Side-chain substitutions in a minibinder against shikimate kinase

The target is shikimate kinase from Bacteroidota, with the sequence: MRIYLIGFMGAGKTHWGKQLSKKMELPYYDLDDLVIESEGKPINQIFEENGEEYFRMREKEVLYMITESHPDLLLSCGGGAPCYFNNIDYMNAHGVTVWLNTPFDILLGRLRQQRLHRPLLKDLDDEQLRAYVVKKNNDRRIYYEQAKLKVDDTHIKPEEFVKKIMNA

The starting minibinder has the sequence: QSDANVRGFGRAFERFYRRLERSRRDGEGLTEAEIQRYLATYWAAVQHMLAADPTDRQYAALEYDARRFKAAMAQ

Predicted complex (target, then binder):
């Protein structure tokens, strides 16, 4: 069984990925971490040295390889991952896509607290951050909406979440 | 790790290894950059599978694949 967690940065993919993988007894991976490990450098350095097009190609290559090698996994995907190379179609063909549709005000609040630890956000003031989140999240919505399961409730109980995944 | 994942990992590596052999024999297919990217991704996955507390049988299968990976890197 393969599960792909998708959604905007700050949606709770790492939190839910770790909880659900433990409860469902699935190996847990983070797609961004696999790219970082295979490249030997952080994502911001990949962008600076190789560019975004290179990063998106590596993201796809790693997604395909980890999927092919793992019939059983829970994969947390970076916020842009479903949006390139029809990766959302690939994920839907190979497992259950789960969109963490976290409300905008919660996303923004989390990203304000995390801003200094996120290299793409660290130089943005509050108004710039809000504009960035609105634009990027809206641009990506057409891909996230293609997920097999949409989760709107940030207070969903883990047991209920597992049942929804198993029925999707 | 599940037995299905250990077998799936071995099959994925075997498919890559055959592509690599054809590329070296025929002079077509994978570039050196593509080979290194695939091997780096495979190594990251091996490390995660080994860290996930496999059974003794699973360790033996993963170590077999790791030795073939090392041999592929030496060429």
């Amino acid at each position: 069984m393969r599960i792909y967690l998708i959604g905007f940065m700050g949606a709770g993919k790492t939190h839910w990925g770790k909880q659900l993988s433990k409860k469902m007894e699935l190996p847990y991976y983070d797609l961004d971490d696999l790219v970082i490990e295979s490249e030997g450098k952080p994502i911001n350095q990949i962008f600076e040295e190789n560019g975004e097009e290179y990063f998106r190609m590596r993201e796809k290559e790693v997604l395909y390889m980890i999927t092919e090698s793992h019939p059983d996994l829970l994969l947390s995907c970076g916020g842009g991952a479903p949006c390139y190379f029809n990766n959302i179609d690939y994920m839907n063909a190979h497992g259950v896509t789960v969109w963490l549709n976290t409300p905008f005000d919660i996303l923004l609040g989390r990203l304000r607290q995390q801003r200094l630890h996120r290299p793409l956000l660290k130089d943005l003031d509050d108004e710039q951050l809000r504009a960035y989140v609105v634009k990027k999240n809206n641009d990506r919505r057409i891909y996230y909406e293609q997920a097999k399961l949409k989760v709107d409730d940030t207070h969903i109980k883990p047991e209920e979440f597992v049942k929804k995944i198993m029925n999707a | 790790q599940s037995d299905a994942n250990v077998r799936g990992f071995g099959r994925a590596f075997e498919r890559f290894y055959r592509r690599l052999e054809r590329s070296r024999r025929d002079g077509e297919g994978l570039t050196e950059a593509e080979i290194q990217r695939y091997l780096a991704t495979y190594w990251a996955a091996v490390q995660h599978m080994l860290a996930a507390d496999p059974t003794d049988r699973q360790y033996a299968a993963l170590e077999y694949d790791a030795r073939r990976f090392k041999a592929a890197m030496a060429q």

Every structure and every effect on binding described here is inferred by computation rather than measured.

1. Does Arg37 to Gln, in the binder's second helix, weaken binding? Result: Yes, predicted binding falls sharply. Arg37 forms a salt bridge with the target's Glu61 and lies against its Tyr54 and Arg58, despite the like charge of the latter. With glutamine, the binder cannot be placed reliably on the target. A shorter, neutral side chain cannot form the salt bridge, which may explain the loss. The starting sequence remains the working design.

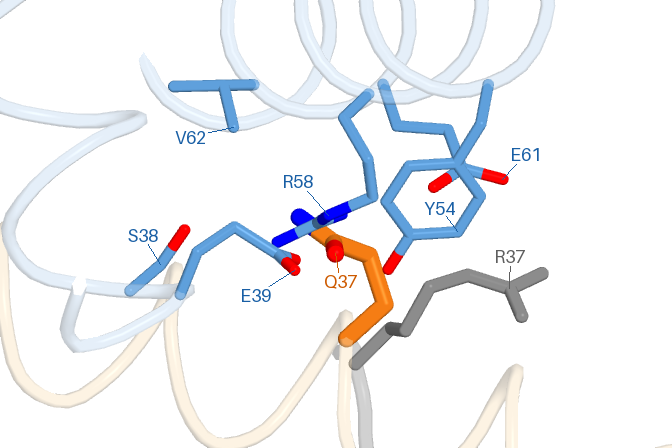
Arg37 to Gln, laid onto the earlier pose, with the old side chain in gray, the new one in orange, and target residues including Tyr54, Arg58 and Glu61 in blue. These views use one predicted model apiece and draw its polar contacts as dashes; some don't hold up in repeat predictions, and the text doesn't count them.

2. Will the target be bound less tightly after Asn5 to Thr, in the binder's first helix? Result: Yes, far less tightly, according to the prediction. Asn5 rests against the target's His70 and Asp72 and hydrogen bonds to the backbone of Asp72. The candidate has no dependable bound arrangement. Threonine is polar too, but its hydroxyl probably cannot reach as far as the amide of asparagine. Asn5 stays.

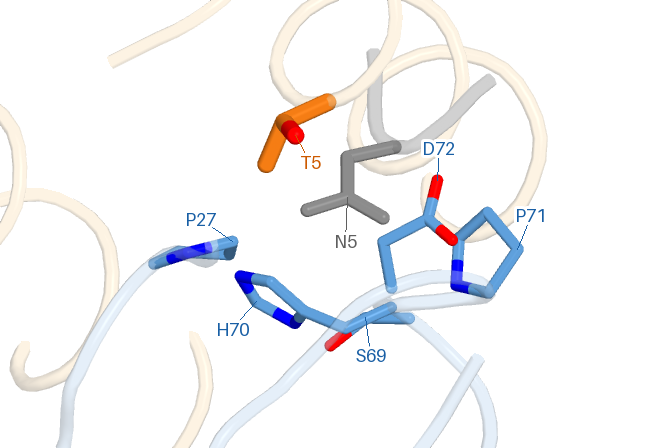
Asn5 to Thr, with the target's Pro27, Ser69, His70, Pro71 and Asp72.

3. Is the candidate with binder Arg37 to Glu worse at binding than the working design? Result: Yes, it is predicted to be much worse. As with glutamine, no trustworthy complex emerges. Glutamate removes the positive partner of the target's Glu61 and could in principle pair with the target's Arg58 instead, but nothing suggests that it does. Both replacements point to a need for arginine's charge, its reach, or both, and Arg37 is kept.

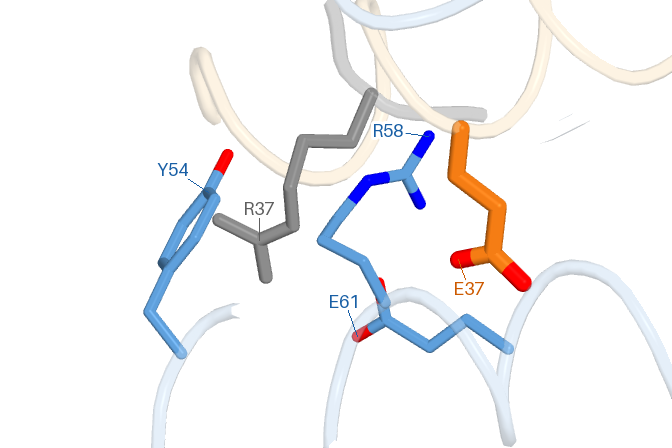
Arg37 to Glu, laid onto the earlier pose beside the target's Tyr54, Arg58 and Glu61.

4. Might Ala4 to Leu, early in the binder's first helix, be expected to give poorer binding? Result: Yes, much poorer binding is expected. Ala4 only grazes Pro71 and Asp72 of the target, and with leucine the binder's position becomes uncertain. A light contact does not always mean spare room, and the larger side chain may crowd this spot. Ala4 remains.

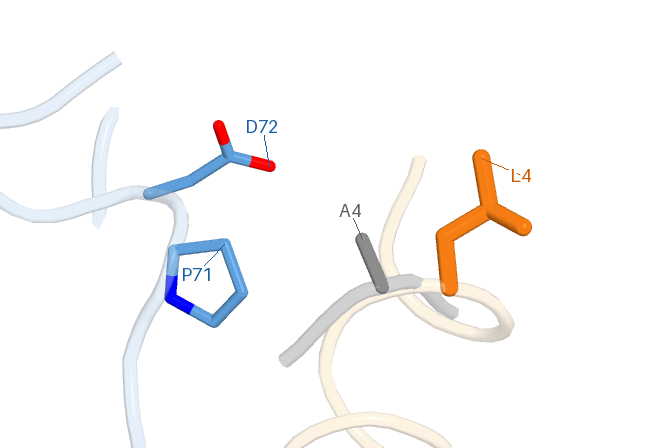
Ala4 to Leu, overlaid on the earlier pose near the target's Pro71 and Asp72.

5. Does Ala44 to Val, in the binder's second helix, undermine what the working design already does well? Result: No, it builds on it, with a large predicted gain. Alanine hardly reaches the target's Glu37, whereas valine packs against it. Elsewhere, binder Ala12 gains contact with target Glu68, and binder Gln1 loses its hydrogen bond to target Tyr29. Even a charged residue such as glutamate has a hydrocarbon stem, and valine's methyl groups plausibly cover it. Val44 enters the working design.

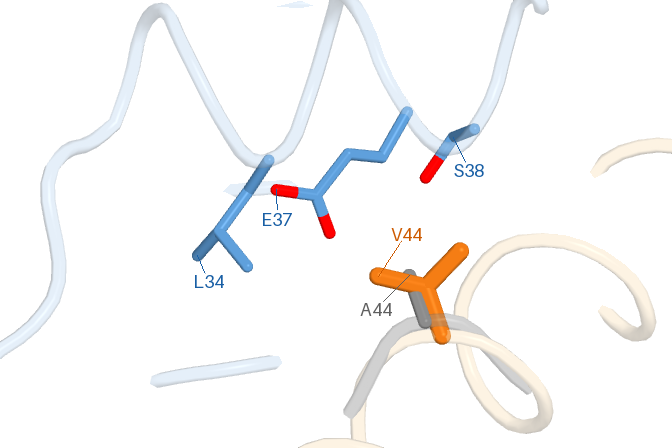
Ala44 to Val, with the target's Leu34, Glu37 and Ser38.

6. Does Arg15 to His, in the binder's first helix, weaken binding? Result: Yes, it does, and the computed loss is large. Arg15 just brushes the target's Glu68, and histidine makes no lasting contact with the target. So small a change in contacts does not explain the size of the effect. One possibility is that arginine attracts the glutamate from a distance, as a mostly neutral histidine would not. Arg15 is retained.

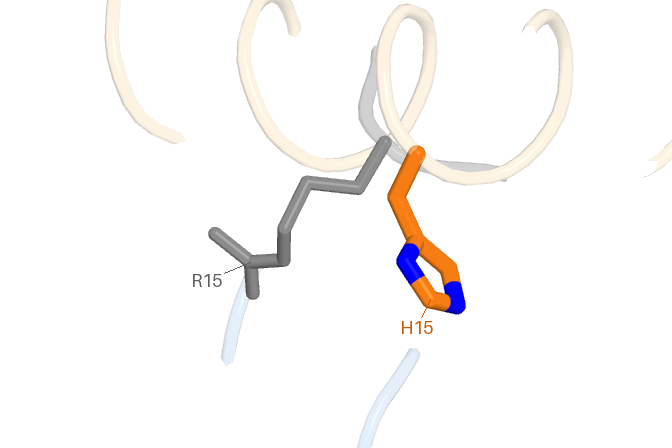
Arg15 to His, with the old binder laid onto the new pose and no target residue near enough to draw.

7. Will the target be held less tightly after Met49 to Ser, in the binder's second helix? Result: Yes, the prediction is for a much looser hold. Met49 lies against His70 in a target loop, while the serine candidate has no well-defined placement. Methionine's long, flexible side chain can mold itself to a ring, and small, polar serine presumably leaves that surface uncovered. The working design keeps Met49.

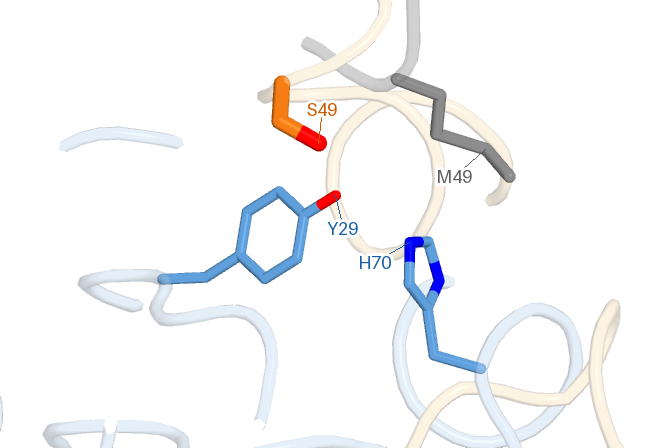
Met49 to Ser, superimposed on the earlier pose with the target's Tyr29 and His70.

8. Is the candidate with Tyr42 to Ile, also in the binder's second helix, worse at binding than the working design? Result: Yes, far worse in the prediction. Tyr42 sits against the target's Met65, and with isoleucine no reliable binding mode is found. Aromatic rings pair well with methionine, so the broad, flat shape of tyrosine may supply something that a shorter, branched hydrophobic side chain cannot. Tyr42 stays.

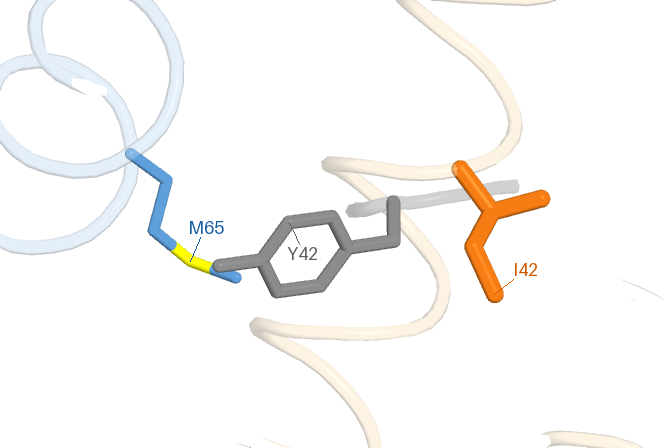
Tyr42 to Ile, laid onto the earlier pose next to the target's Met65.

9. Might the candidate with Thr41 to Met, midway along the binder's second helix, bind more poorly? Result: Yes, far poorer binding is expected. Thr41 hydrogen bonds to the target's Arg58 while nestling against its Val62 and Met65. With methionine, the modelled complex is too uncertain to read contacts from. The new side chain lacks the hydroxyl and may also be too long for this site. Thr41 is kept.

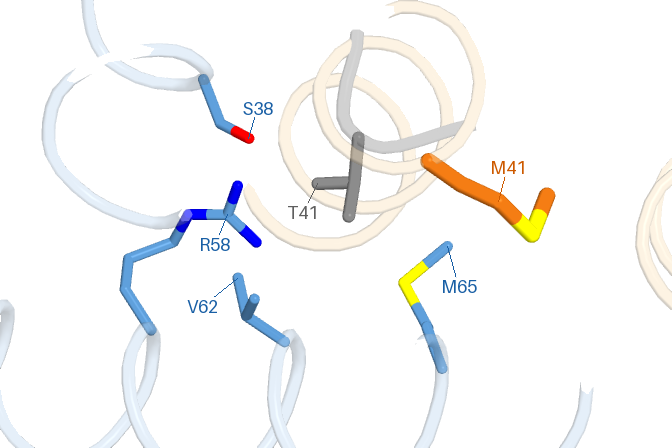
Thr41 to Met, overlaid on the earlier pose among the target's Ser38, Arg58, Val62 and Met65.

10. Does His48 to Ala, in the binder's second helix, undermine the working design's hold on the target? Result: Yes, it is predicted to undermine it severely. His48 packs against the target's Tyr29 and Glu37 and hydrogen bonds to Glu37. Alanine still meets Tyr29 but loses the interactions with Glu37, which suggests that reaching this acidic residue is the important part of the job. His48 remains.

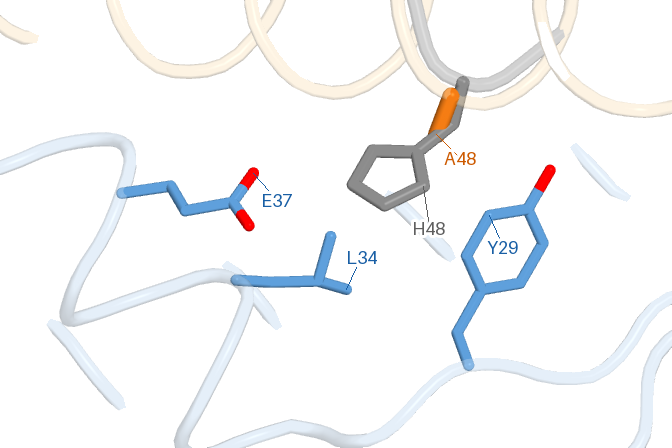
His48 to Ala, with the target's Tyr29, Leu34 and Glu37.

11. Does Tyr38 to Arg, in the binder's second helix, weaken binding? Result: No, predicted binding looks about the same. In the working design, Tyr38 leans on the target's Glu61 and Met65. Arginine finds no consistent partner, even with the opposite charge of Glu61 nearby, while binder Ala45 comes into contact with Met65. Either the tyrosine contributes little or this adjustment compensates. With no clear gain, Tyr38 stays.

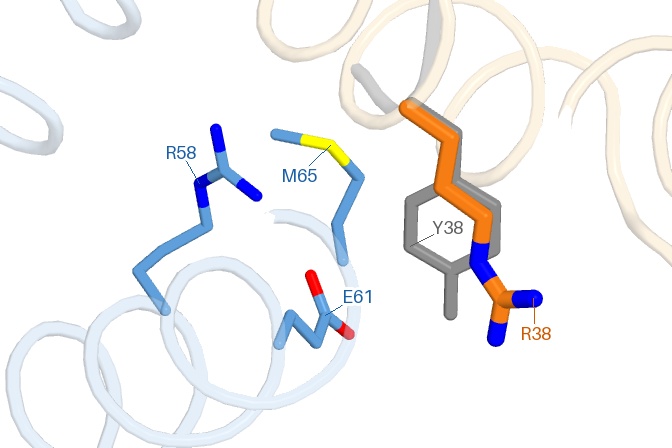
Tyr38 to Arg, with the target's Arg58, Glu61 and Met65.

12. Will the target be bound less tightly after binder Ala4 to Pro? Result: Yes, less tightly, though the predicted loss is smaller than with leucine. Proline skims the target's Pro71 and Asp72 much as alanine does. However, binder Ser2 loses its hydrogen bond to Asp72, and binder His48 no longer packs against target Glu37. Proline's ring may nudge the start of the helix out of position, and both replacements fit the idea that this spot prefers a very small side chain. Ala4 is retained.

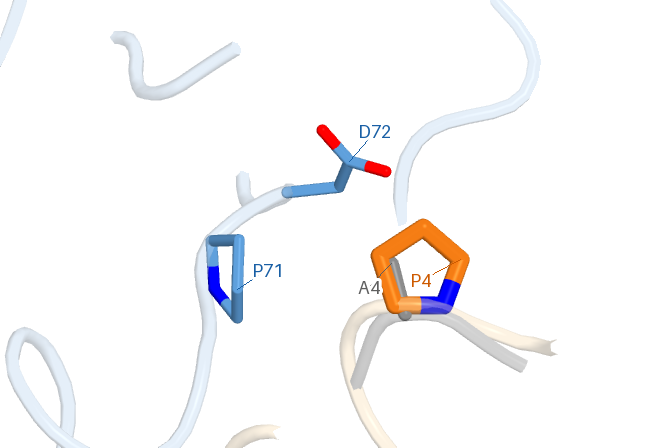
Ala4 to Pro, with the target's Pro71 and Asp72.

13. Is the candidate with Ala45 to Ile, in the binder's second helix, worse at binding than the working design? Result: No, it is predicted to be better. Alanine scarcely reaches the target's Ile66, whereas isoleucine settles against both Met65 and Ile66. Binder Thr41 also gains a hydrogen bond to target Ser38. The likely benefit is fuller coverage of a hydrophobic patch on the target helix. Ile45 joins Val44 in the working design.

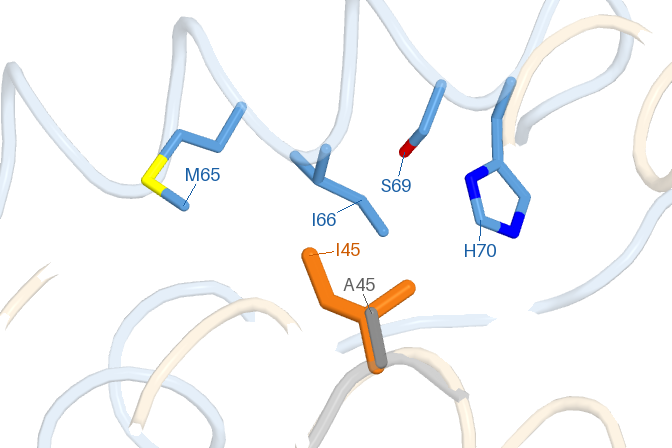
Ala45 to Ile, with the target's Met65, Ile66, Ser69 and His70.

14. Might binder Tyr38 to Met be expected to make binding poorer? Result: No; binding is expected to be similar. Tyr38 now hydrogen bonds to the target's Glu61 as well as lying against Glu61 and Met65. Methionine keeps the Met65 contact and gives up those with Glu61. Together with the arginine candidate, this suggests that the tyrosine's contacts are dispensable, however useful they look. The working design is unchanged.

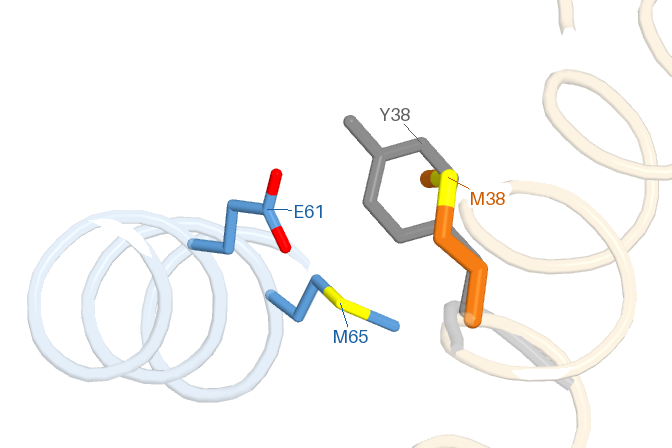
Tyr38 to Met, with the target's Glu61 and Met65.

15. Does binder His48 to Arg undermine what the working design does well against the target? Result: No, it keeps pace in the prediction. Arginine preserves the packing against the target's Tyr29 and replaces histidine's hydrogen bond and packing at target Glu37 with a salt bridge. Unlike alanine, it still engages the carboxylate, which probably explains why it is tolerated. It brings no clear advantage, so His48 stays.

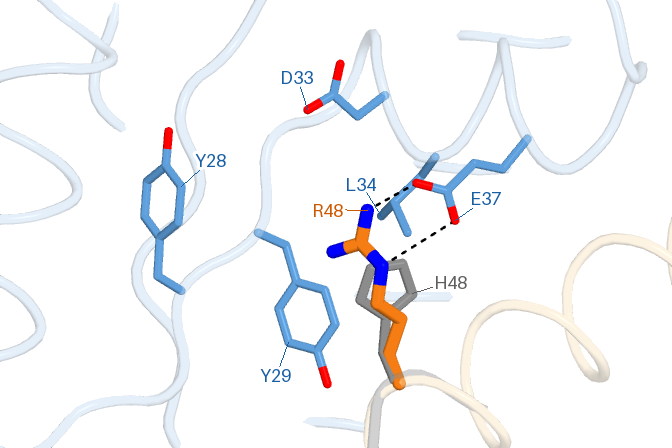
His48 to Arg, with target residues including Tyr29, Leu34 and Glu37.

16. Does Phe69 to Ile, in the binder's third helix, weaken binding? Result: No, it strengthens predicted binding. Neither side chain makes a persistent contact with the target, and elsewhere binder Ala4 loses its packing against target Pro71. The contacts therefore do not explain the gain. Isoleucine might alter how the binder's own helices fit together, but that is conjecture. Ile69 is carried into the working design.

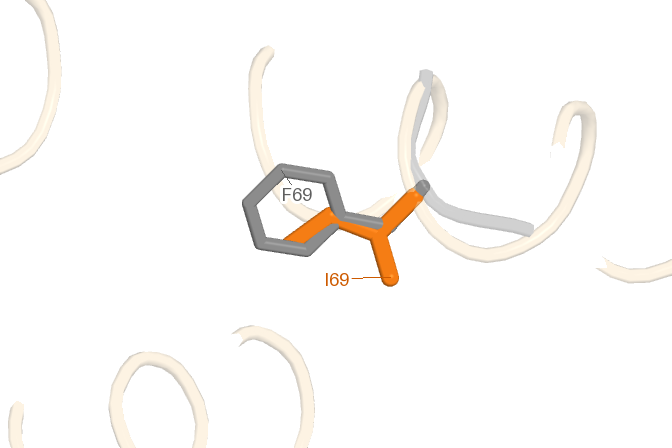
Binder Phe69 to Ile, with no target residue close enough to be drawn.

The best design in the series combines Ala44 to Val, Ala45 to Ile and Phe69 to Ile. It is predicted to bind far better than the starting design, and its interface is modelled with confidence.

Its sequence is: QSDANVRGFGRAFERFYRRLERSRRDGEGLTEAEIQRYLATYWVIVQHMLAADPTDRQYAALEYDARRIKAAMAQ

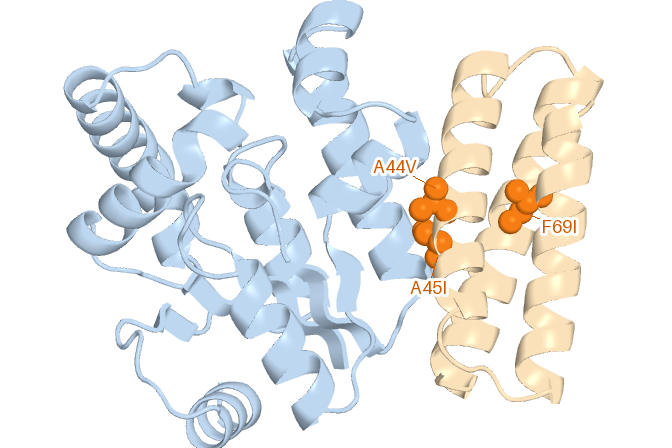
The whole final complex, with the target in pale blue, the binder in pale orange, and the side chains that differ from the start as orange spheres.

What, then, does this target want from a binder? The predictions favor a second helix that mixes polar anchors with close hydrophobic packing. Binder position 37 favors long, positive arginine opposite target Glu61, and position 41 favors compact threonine, which hydrogen bonds to target Ser38 and Arg58. Position 48 accepts histidine or arginine as a partner for target Glu37. Between them, branched hydrophobic residues fare better than alanine, with Val44 against target Glu37 and Ser38, and Ile45 against target Met65 and Ile66. The binder's aromatic Tyr42 also covers Met65, and its flexible Met49 covers target His70.

In the binder's first helix, the predictions favor a small Ala4, the amide of Asn5 at the backbone of target Asp72, and a positive Arg15. Binder Ser2, Phe9 and Ala12 also meet the target between Glu68 and Asp72, but their importance is untested. Binder position 38 tolerates arginine or methionine, and position 69 prefers isoleucine to phenylalanine although it lies away from the interface. The substitutions to avoid, on these predictions, are those that remove the binder's arginine at 37 or 15, shorten its side chains at 5, 42, 48 or 49, put methionine at 41, or put leucine or proline at 4.